# Recognition of a DUF2442 protein by a nanobody

The target was a DUF2442 domain-containing protein from Pseudomonadota: MTVLVRTLRHIGGWTFWVEFSDGMAGEWDYARVKDRVGPMAAPLKDEAYVARAFLEDGAPTWPNGWDVSPEALYAELSAAGSLKPGAVAVK

The starting binder was a 123-residue nanobody: QVQLVESGGGLVQAGGSLRLSCAASGFTVSKYTMGWYRQAPGKEREFVAAIKGMGGTTYYADSVKGRFTISRDNAKNTVYLQMNSLKPEDTAVYYCAVSLQGGGYSDDDYDYWGQGTQVTVSS

Numbering runs sequentially along each chain and follows no antibody scheme. Nothing was assayed, so all structures and binding effects are model predictions.

## The site

The nanobody recognized mostly loops. Its CDR3 met target Arg32, Arg36 and the Gly38–Ala41 stretch, and paired backbone to backbone with target Asp67 and Ser69. CDR1 and CDR2 covered the region from target Gly65 to Glu71. Salt bridges joined binder Lys31, Lys52 and Asp109 to target Glu71, Asp67 and Arg36, respectively.

## Gly102→Ser

Gly102→Ser in CDR3 was predicted to impair binding severely. The glycine backbone had hydrogen-bonded to target Arg36, and the variant could not be placed reliably. The loop may need glycine's small size or conformational freedom here.

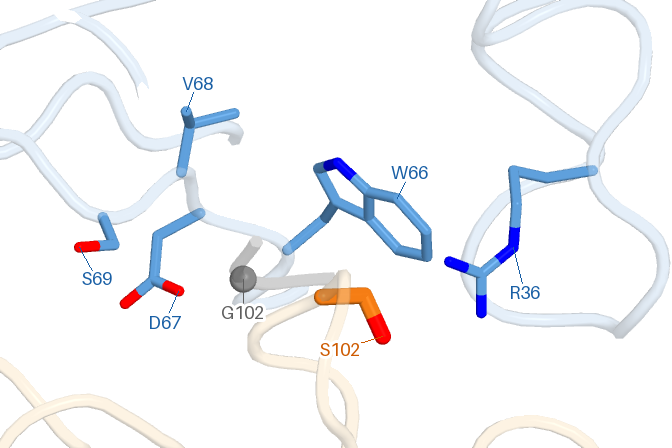
Gly102→Ser near target Arg36 and Trp66–Ser69, with the old residue gray, the new orange and the target blue. Only one of the repeated predictions is pictured each time, with dashes for its possible hydrogen bonds; the text counts only contacts that most of the models share.

## Asp107→Thr

Asp107→Thr in CDR3 came out behind in the prediction. Aspartate had rested against target Gly38 and Met40 and hydrogen-bonded to the backbone of Met40 and Ala41. Threonine made no lasting contact, probably because a hydroxyl cannot engage successive backbone amides as a carboxylate can.

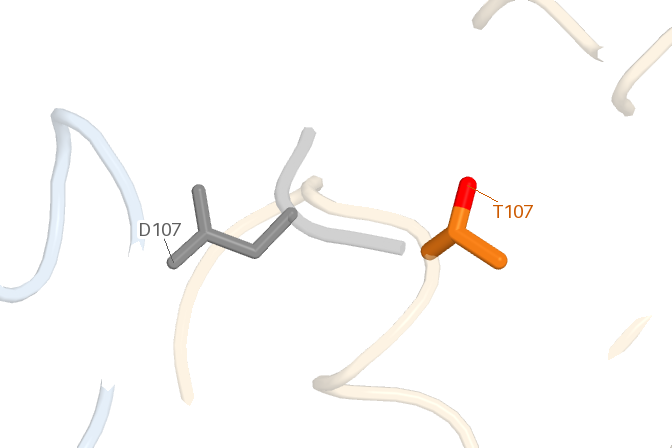
Asp107→Thr, with the old binder laid onto the new pose and no target residue near enough to draw.

## Lys31→Tyr and Tyr105→His

Lys31→Tyr with Tyr105→His was strongly disfavored by the calculation. In CDR1, Tyr31 reduced the salt bridge with target Glu71 to simple packing, while hydrogen-bonding to Thr2 and, through its backbone, Ser69. In CDR3, His105 still met target Met40. Hydrogen bonds from binder Lys52 and Gln101 to the target backbone disappeared, but neither mutation could be blamed alone.

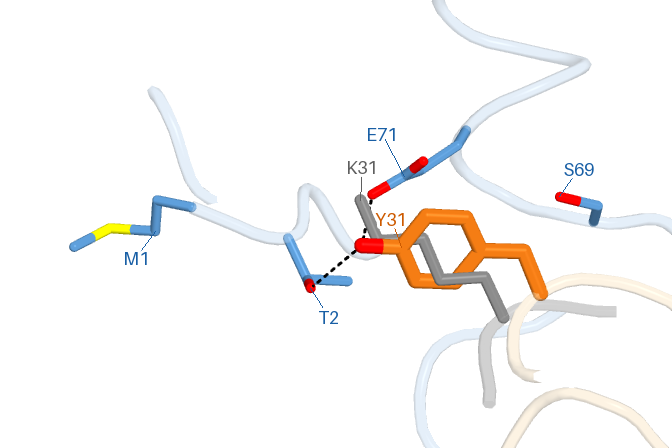
Lys31→Tyr beside target Met1, Thr2, Ser69 and Glu71.

## Lys31→His and Leu100→Ile

With Lys31→His and Leu100→Ile, the modelled interface improved, and this variant became the running best. His31 exchanged the salt bridge to target Glu71 for a hydrogen bond, lay against Thr2 and bonded through its backbone to Ser69. Position 100 in CDR3 stayed marginal, grazing target Ala72.

Binder Tyr32 gained a hydrogen bond to target Glu71 and binder Met54 reached target Ala59, although the Gln101 backbone lost its bond to target Ser69. The contacts suggest that a compact polar ring suited position 31, but the mutations were never separated.

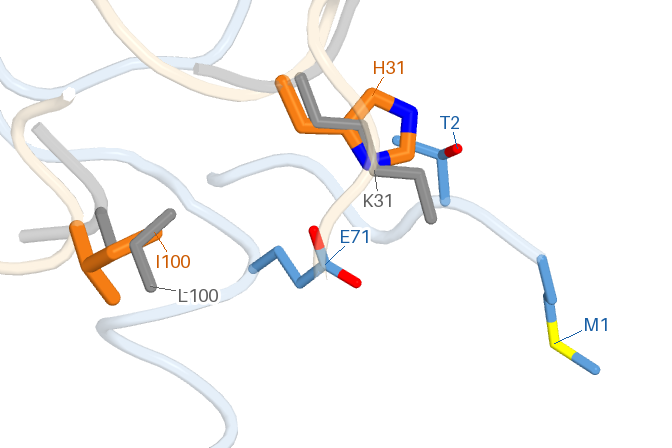
Lys31→His and Leu100→Ile, with target Met1, Thr2 and Glu71.

## Asp109→Lys

With Asp109→Lys in CDR3, the modelled interaction became much weaker. The salt bridge to target Arg36 vanished, and lysine only brushed Arg36 and Val37. Binder Gly102 also lost its bond to that arginine, which was probably repelled by the new positive charge.

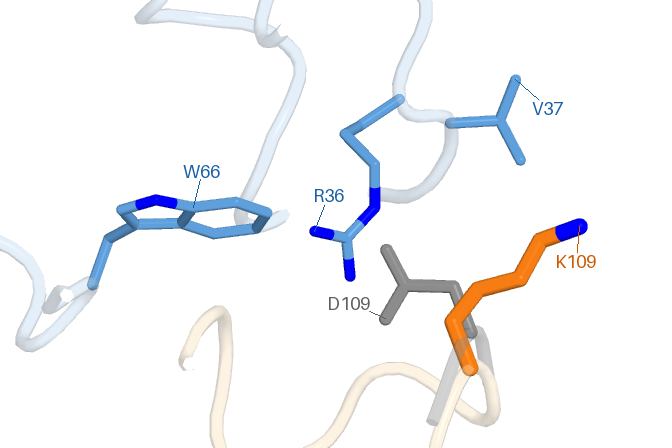
Asp109→Lys near target Arg36, Val37 and Trp66.

## Asp107→Phe

Asp107→Phe was disfavored by the calculation. The phenyl ring could not reproduce aspartate's hydrogen bonds to target Met40 and Ala41 and found no stable partner. Binder Ser106 and Asp108 picked up packing along the same target loop, apparently too little to compensate.

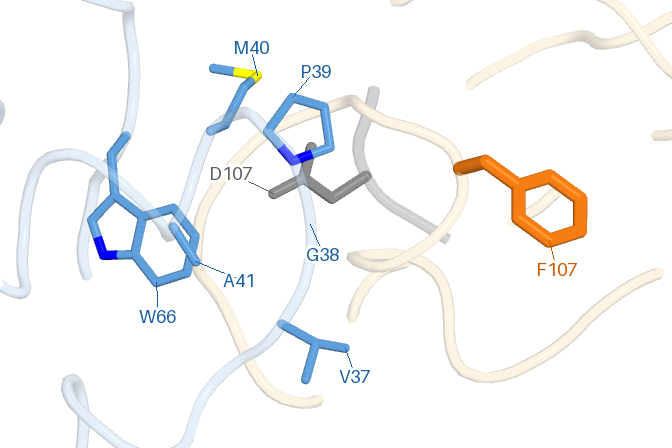
Asp107→Phe beside target Val37–Ala41 and Trp66.

## Tyr105→Val

Tyr105→Val fell far behind in the prediction. Both side chains touched target Met40, while contacts elsewhere were both gained and lost, leaving the size of the penalty unexplained. A short, branched side chain may cover methionine less well than a broad aromatic ring.

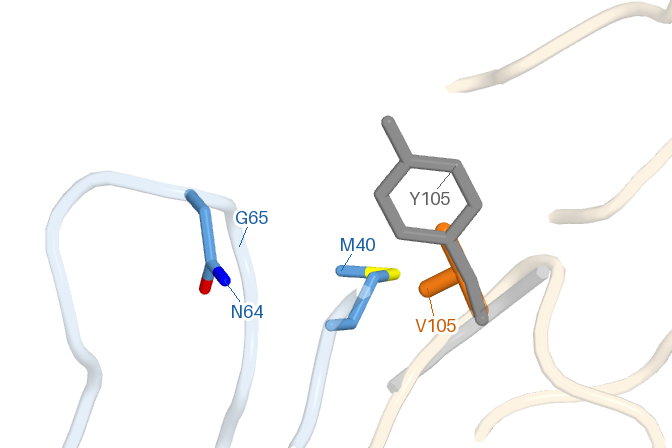
Tyr105→Val with target Met40, Asn64 and Gly65.

## Gln101→Phe and Gly104→Ser

Together, Gln101→Phe and Gly104→Ser were predicted to impair binding greatly. In the running best, Gln101 had only skimmed target Tyr30, Arg32 and Arg36, and Gly104 had lightly met target Met40 and Trp66. No dependable binding geometry emerged, suggesting that one or both mutations disturbed the shape of CDR3.

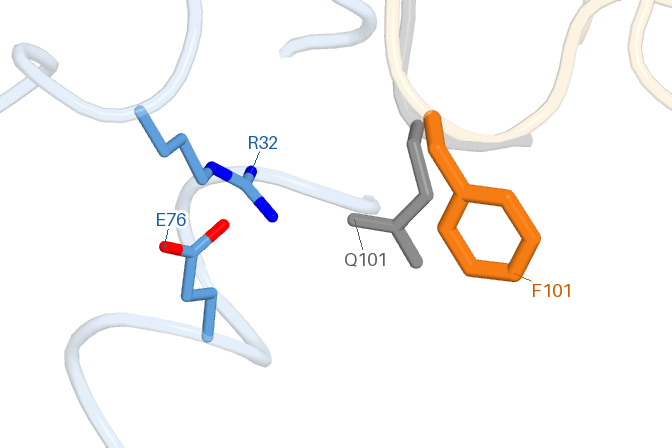
Gln101→Phe with target Arg32 and Glu76.

## Lys52→Ser

After Lys52→Ser in CDR2, the modelled interface deteriorated sharply. Lysine had formed salt bridges with target Glu56 and Asp67 and hydrogen-bonded to the Gly65 backbone. Short, neutral serine presumably could not serve this acidic patch, and the nanobody's placement became uncertain.

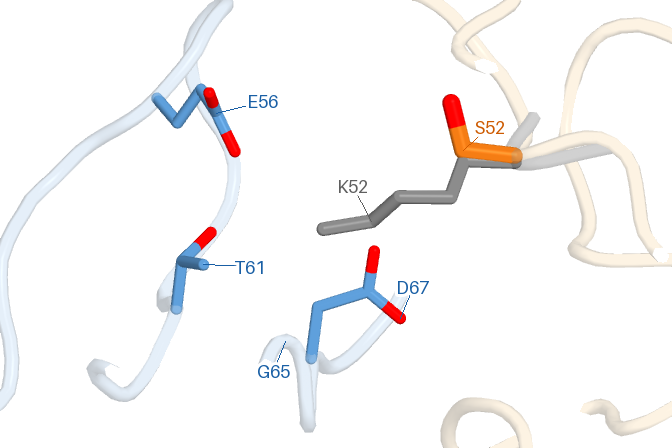
Lys52→Ser laid onto the earlier design's pose, with target Glu56, Thr61, Gly65 and Asp67.

## Met54→Leu and Tyr105→Met

Met54→Leu with Tyr105→Met was heavily disfavored by the calculation. Met54 in CDR2 had leaned on target Ala59 and Pro70, and Tyr105 on target Met40. The variant yielded no trustworthy complex, so hydrophobic character alone seemed insufficient at one or both positions.

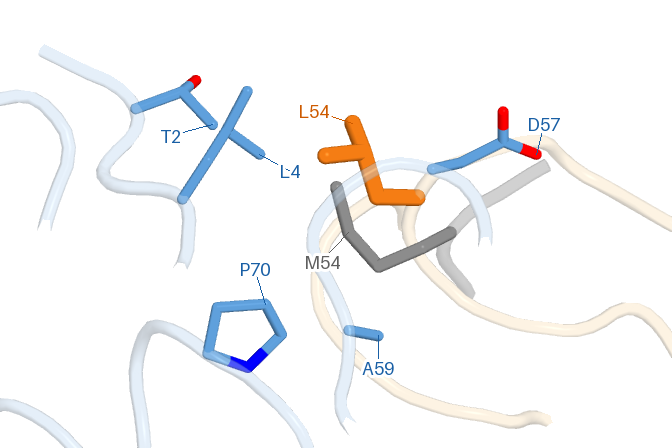
Met54→Leu among target Thr2, Leu4, Asp57, Ala59 and Pro70.

## Met54→His

Met54→His made the modelled interaction stronger and joined His31 and Ile100 in the running best. Where methionine had touched target Ala59 and Pro70, histidine fitted against Leu4, Asp57, Pro70 and Glu71 and hydrogen-bonded to Glu71. Binder His31 and Tyr32 gave up their own hydrogen bonds to that glutamate. Imidazole offers both a flat face and polar nitrogens, which plausibly suited this partly apolar, partly acidic surface.

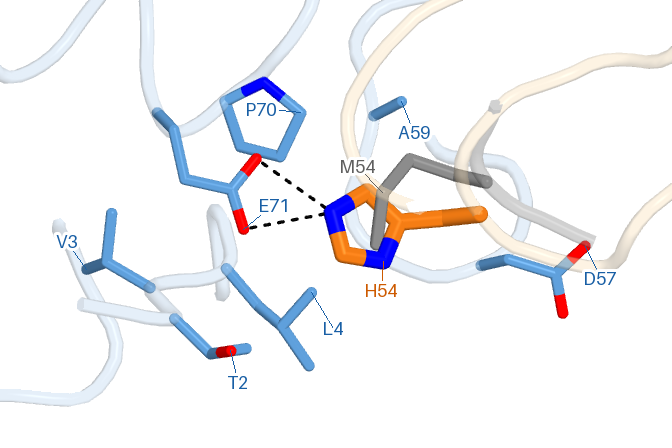
Met54→His among target residues including Leu4, Asp57, Pro70 and Glu71.

## Gly103→Asn and Asp107→Ser

Gly103→Asn with Asp107→Ser was predicted to impair binding severely. Gly103 had paired with the backbone of target Asp67, and Asp107 had held target Gly38–Ala41. The variant found no well-defined position on the target. Losing the aspartate probably contributed, as other replacements at 107 suggested, but the two effects could not be separated.

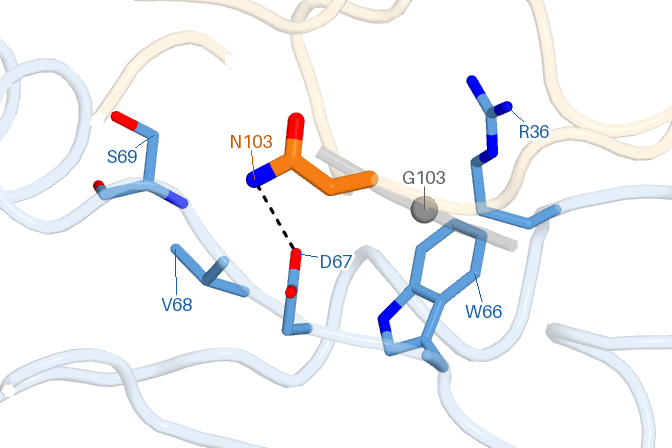
Gly103→Asn near target Arg36 and Trp66–Ser69.

## Thr33→Asn

Thr33→Asn in CDR1 came out far behind in the prediction. Threonine had scarcely reached target Asp67, whereas asparagine hydrogen-bonded to it. However, binder His54 lost its hold on target Glu71, and binder His31 its bond to target Thr2. The new bond apparently came at the cost of a better arrangement nearby.

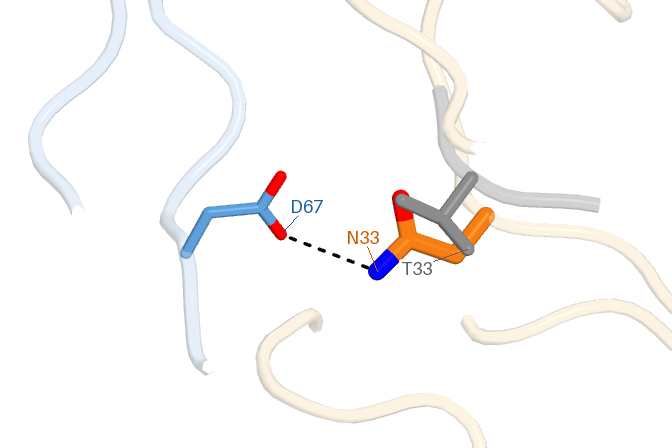
Thr33→Asn beside target Asp67.

## His31→Ser and Gly55→Lys

With His31→Ser and Gly55→Lys, the modelled interface deteriorated greatly. Serine hydrogen-bonded to target Glu71 but lacked histidine's contacts with Thr2 and Ser69. In CDR2, where glycine had only grazed target Asp57, Lys55 packed against it, bonded to it through the backbone and formed a salt bridge with target Glu56. Binder Lys52 lost its own bridge to Glu56, suggesting that the lysines competed, and binder His54 left target Leu4 and Pro70. Either mutation could have caused the decline.

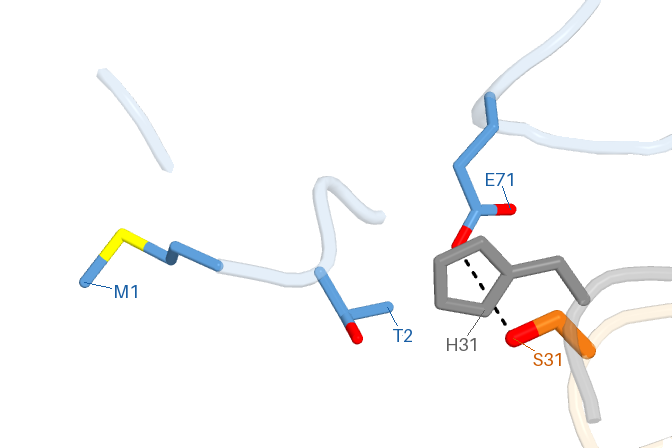
His31→Ser with target Met1, Thr2 and Glu71.

## Gly103→His and Asp109→Phe

Gly103→His and Asp109→Phe together made the modelled interaction much weaker. His103 kept the backbone pairing with target Asp67, while Phe109 traded the salt bridge to target Arg36 for packing against Arg36 and Trp66. Binder Gln101 also lost contact with that arginine. The missing charge pair was a plausible cause, consistent with Asp109→Lys, although added bulk at 103 may also have mattered.

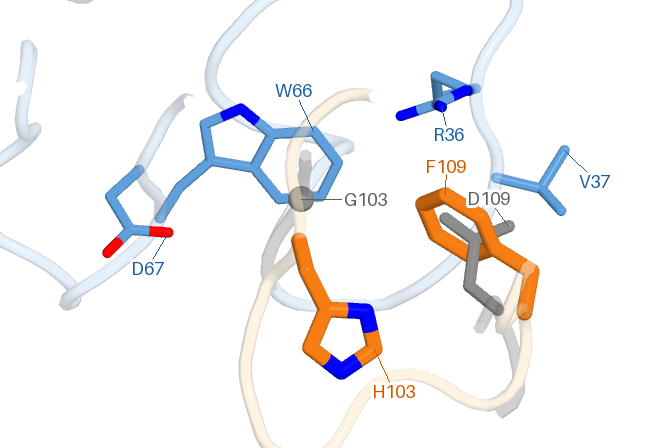
Gly103→His and Asp109→Phe near target Arg36, Val37, Trp66 and Asp67.

## Asp107→Arg

Asp107→Arg was strongly disfavored by the calculation. Arginine kept none of aspartate's contacts with target Gly38–Ala41, probably because a hydrogen-bond donor is a poor partner for backbone NH groups. The nanobody shifted, and binder His31 lost its bond to target Thr2, as did binder Lys52 its bridge to target Glu56.

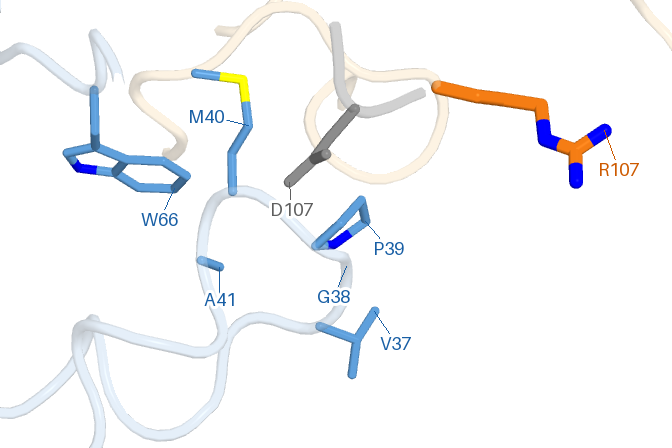
Asp107→Arg beside target Val37–Ala41 and Trp66.

## The final design

The best design carried Lys31→His, Met54→His and Leu100→Ile. It came out far ahead of the starting binder in the prediction, with a confidently modelled interface.

Its sequence was: QVQLVESGGGLVQAGGSLRLSCAASGFTVSHYTMGWYRQAPGKEREFVAAIKGHGGTTYYADSVKGRFTISRDNAKNTVYLQMNSLKPEDTAVYYCAVSIQGGGYSDDDYDYWGQGTQVTVSS

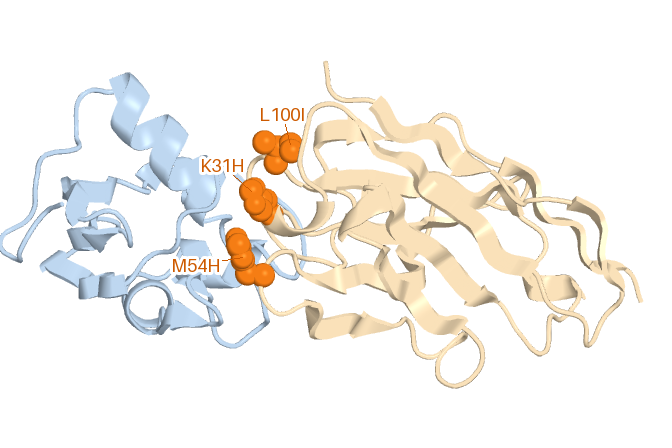
The final complex, with the target pale blue, the binder pale orange and binder His31, His54 and Ile100 as orange spheres.

## What this target wants from a binder

The predictions favored three charged anchors: binder Lys52 between target Glu56 and Asp67, binder Asp109 against target Arg36, and binder Asp107 at the backbone of target Met40 and Ala41. Every replacement tried at these positions fell behind. They also favored keeping the CDR3 glycines, most clearly Gly102, and the broad ring of Tyr105 on target Met40.

Near target Thr2, Leu4, Pro70 and Glu71, the calculation preferred compact polar rings: histidine at binder position 54 and probably at 31, though the latter arrived together with Ile100. It argued against removing or reversing the anchoring charges, crowding the glycine stretch, shrinking Tyr105, and adding polar contacts that displace existing ones.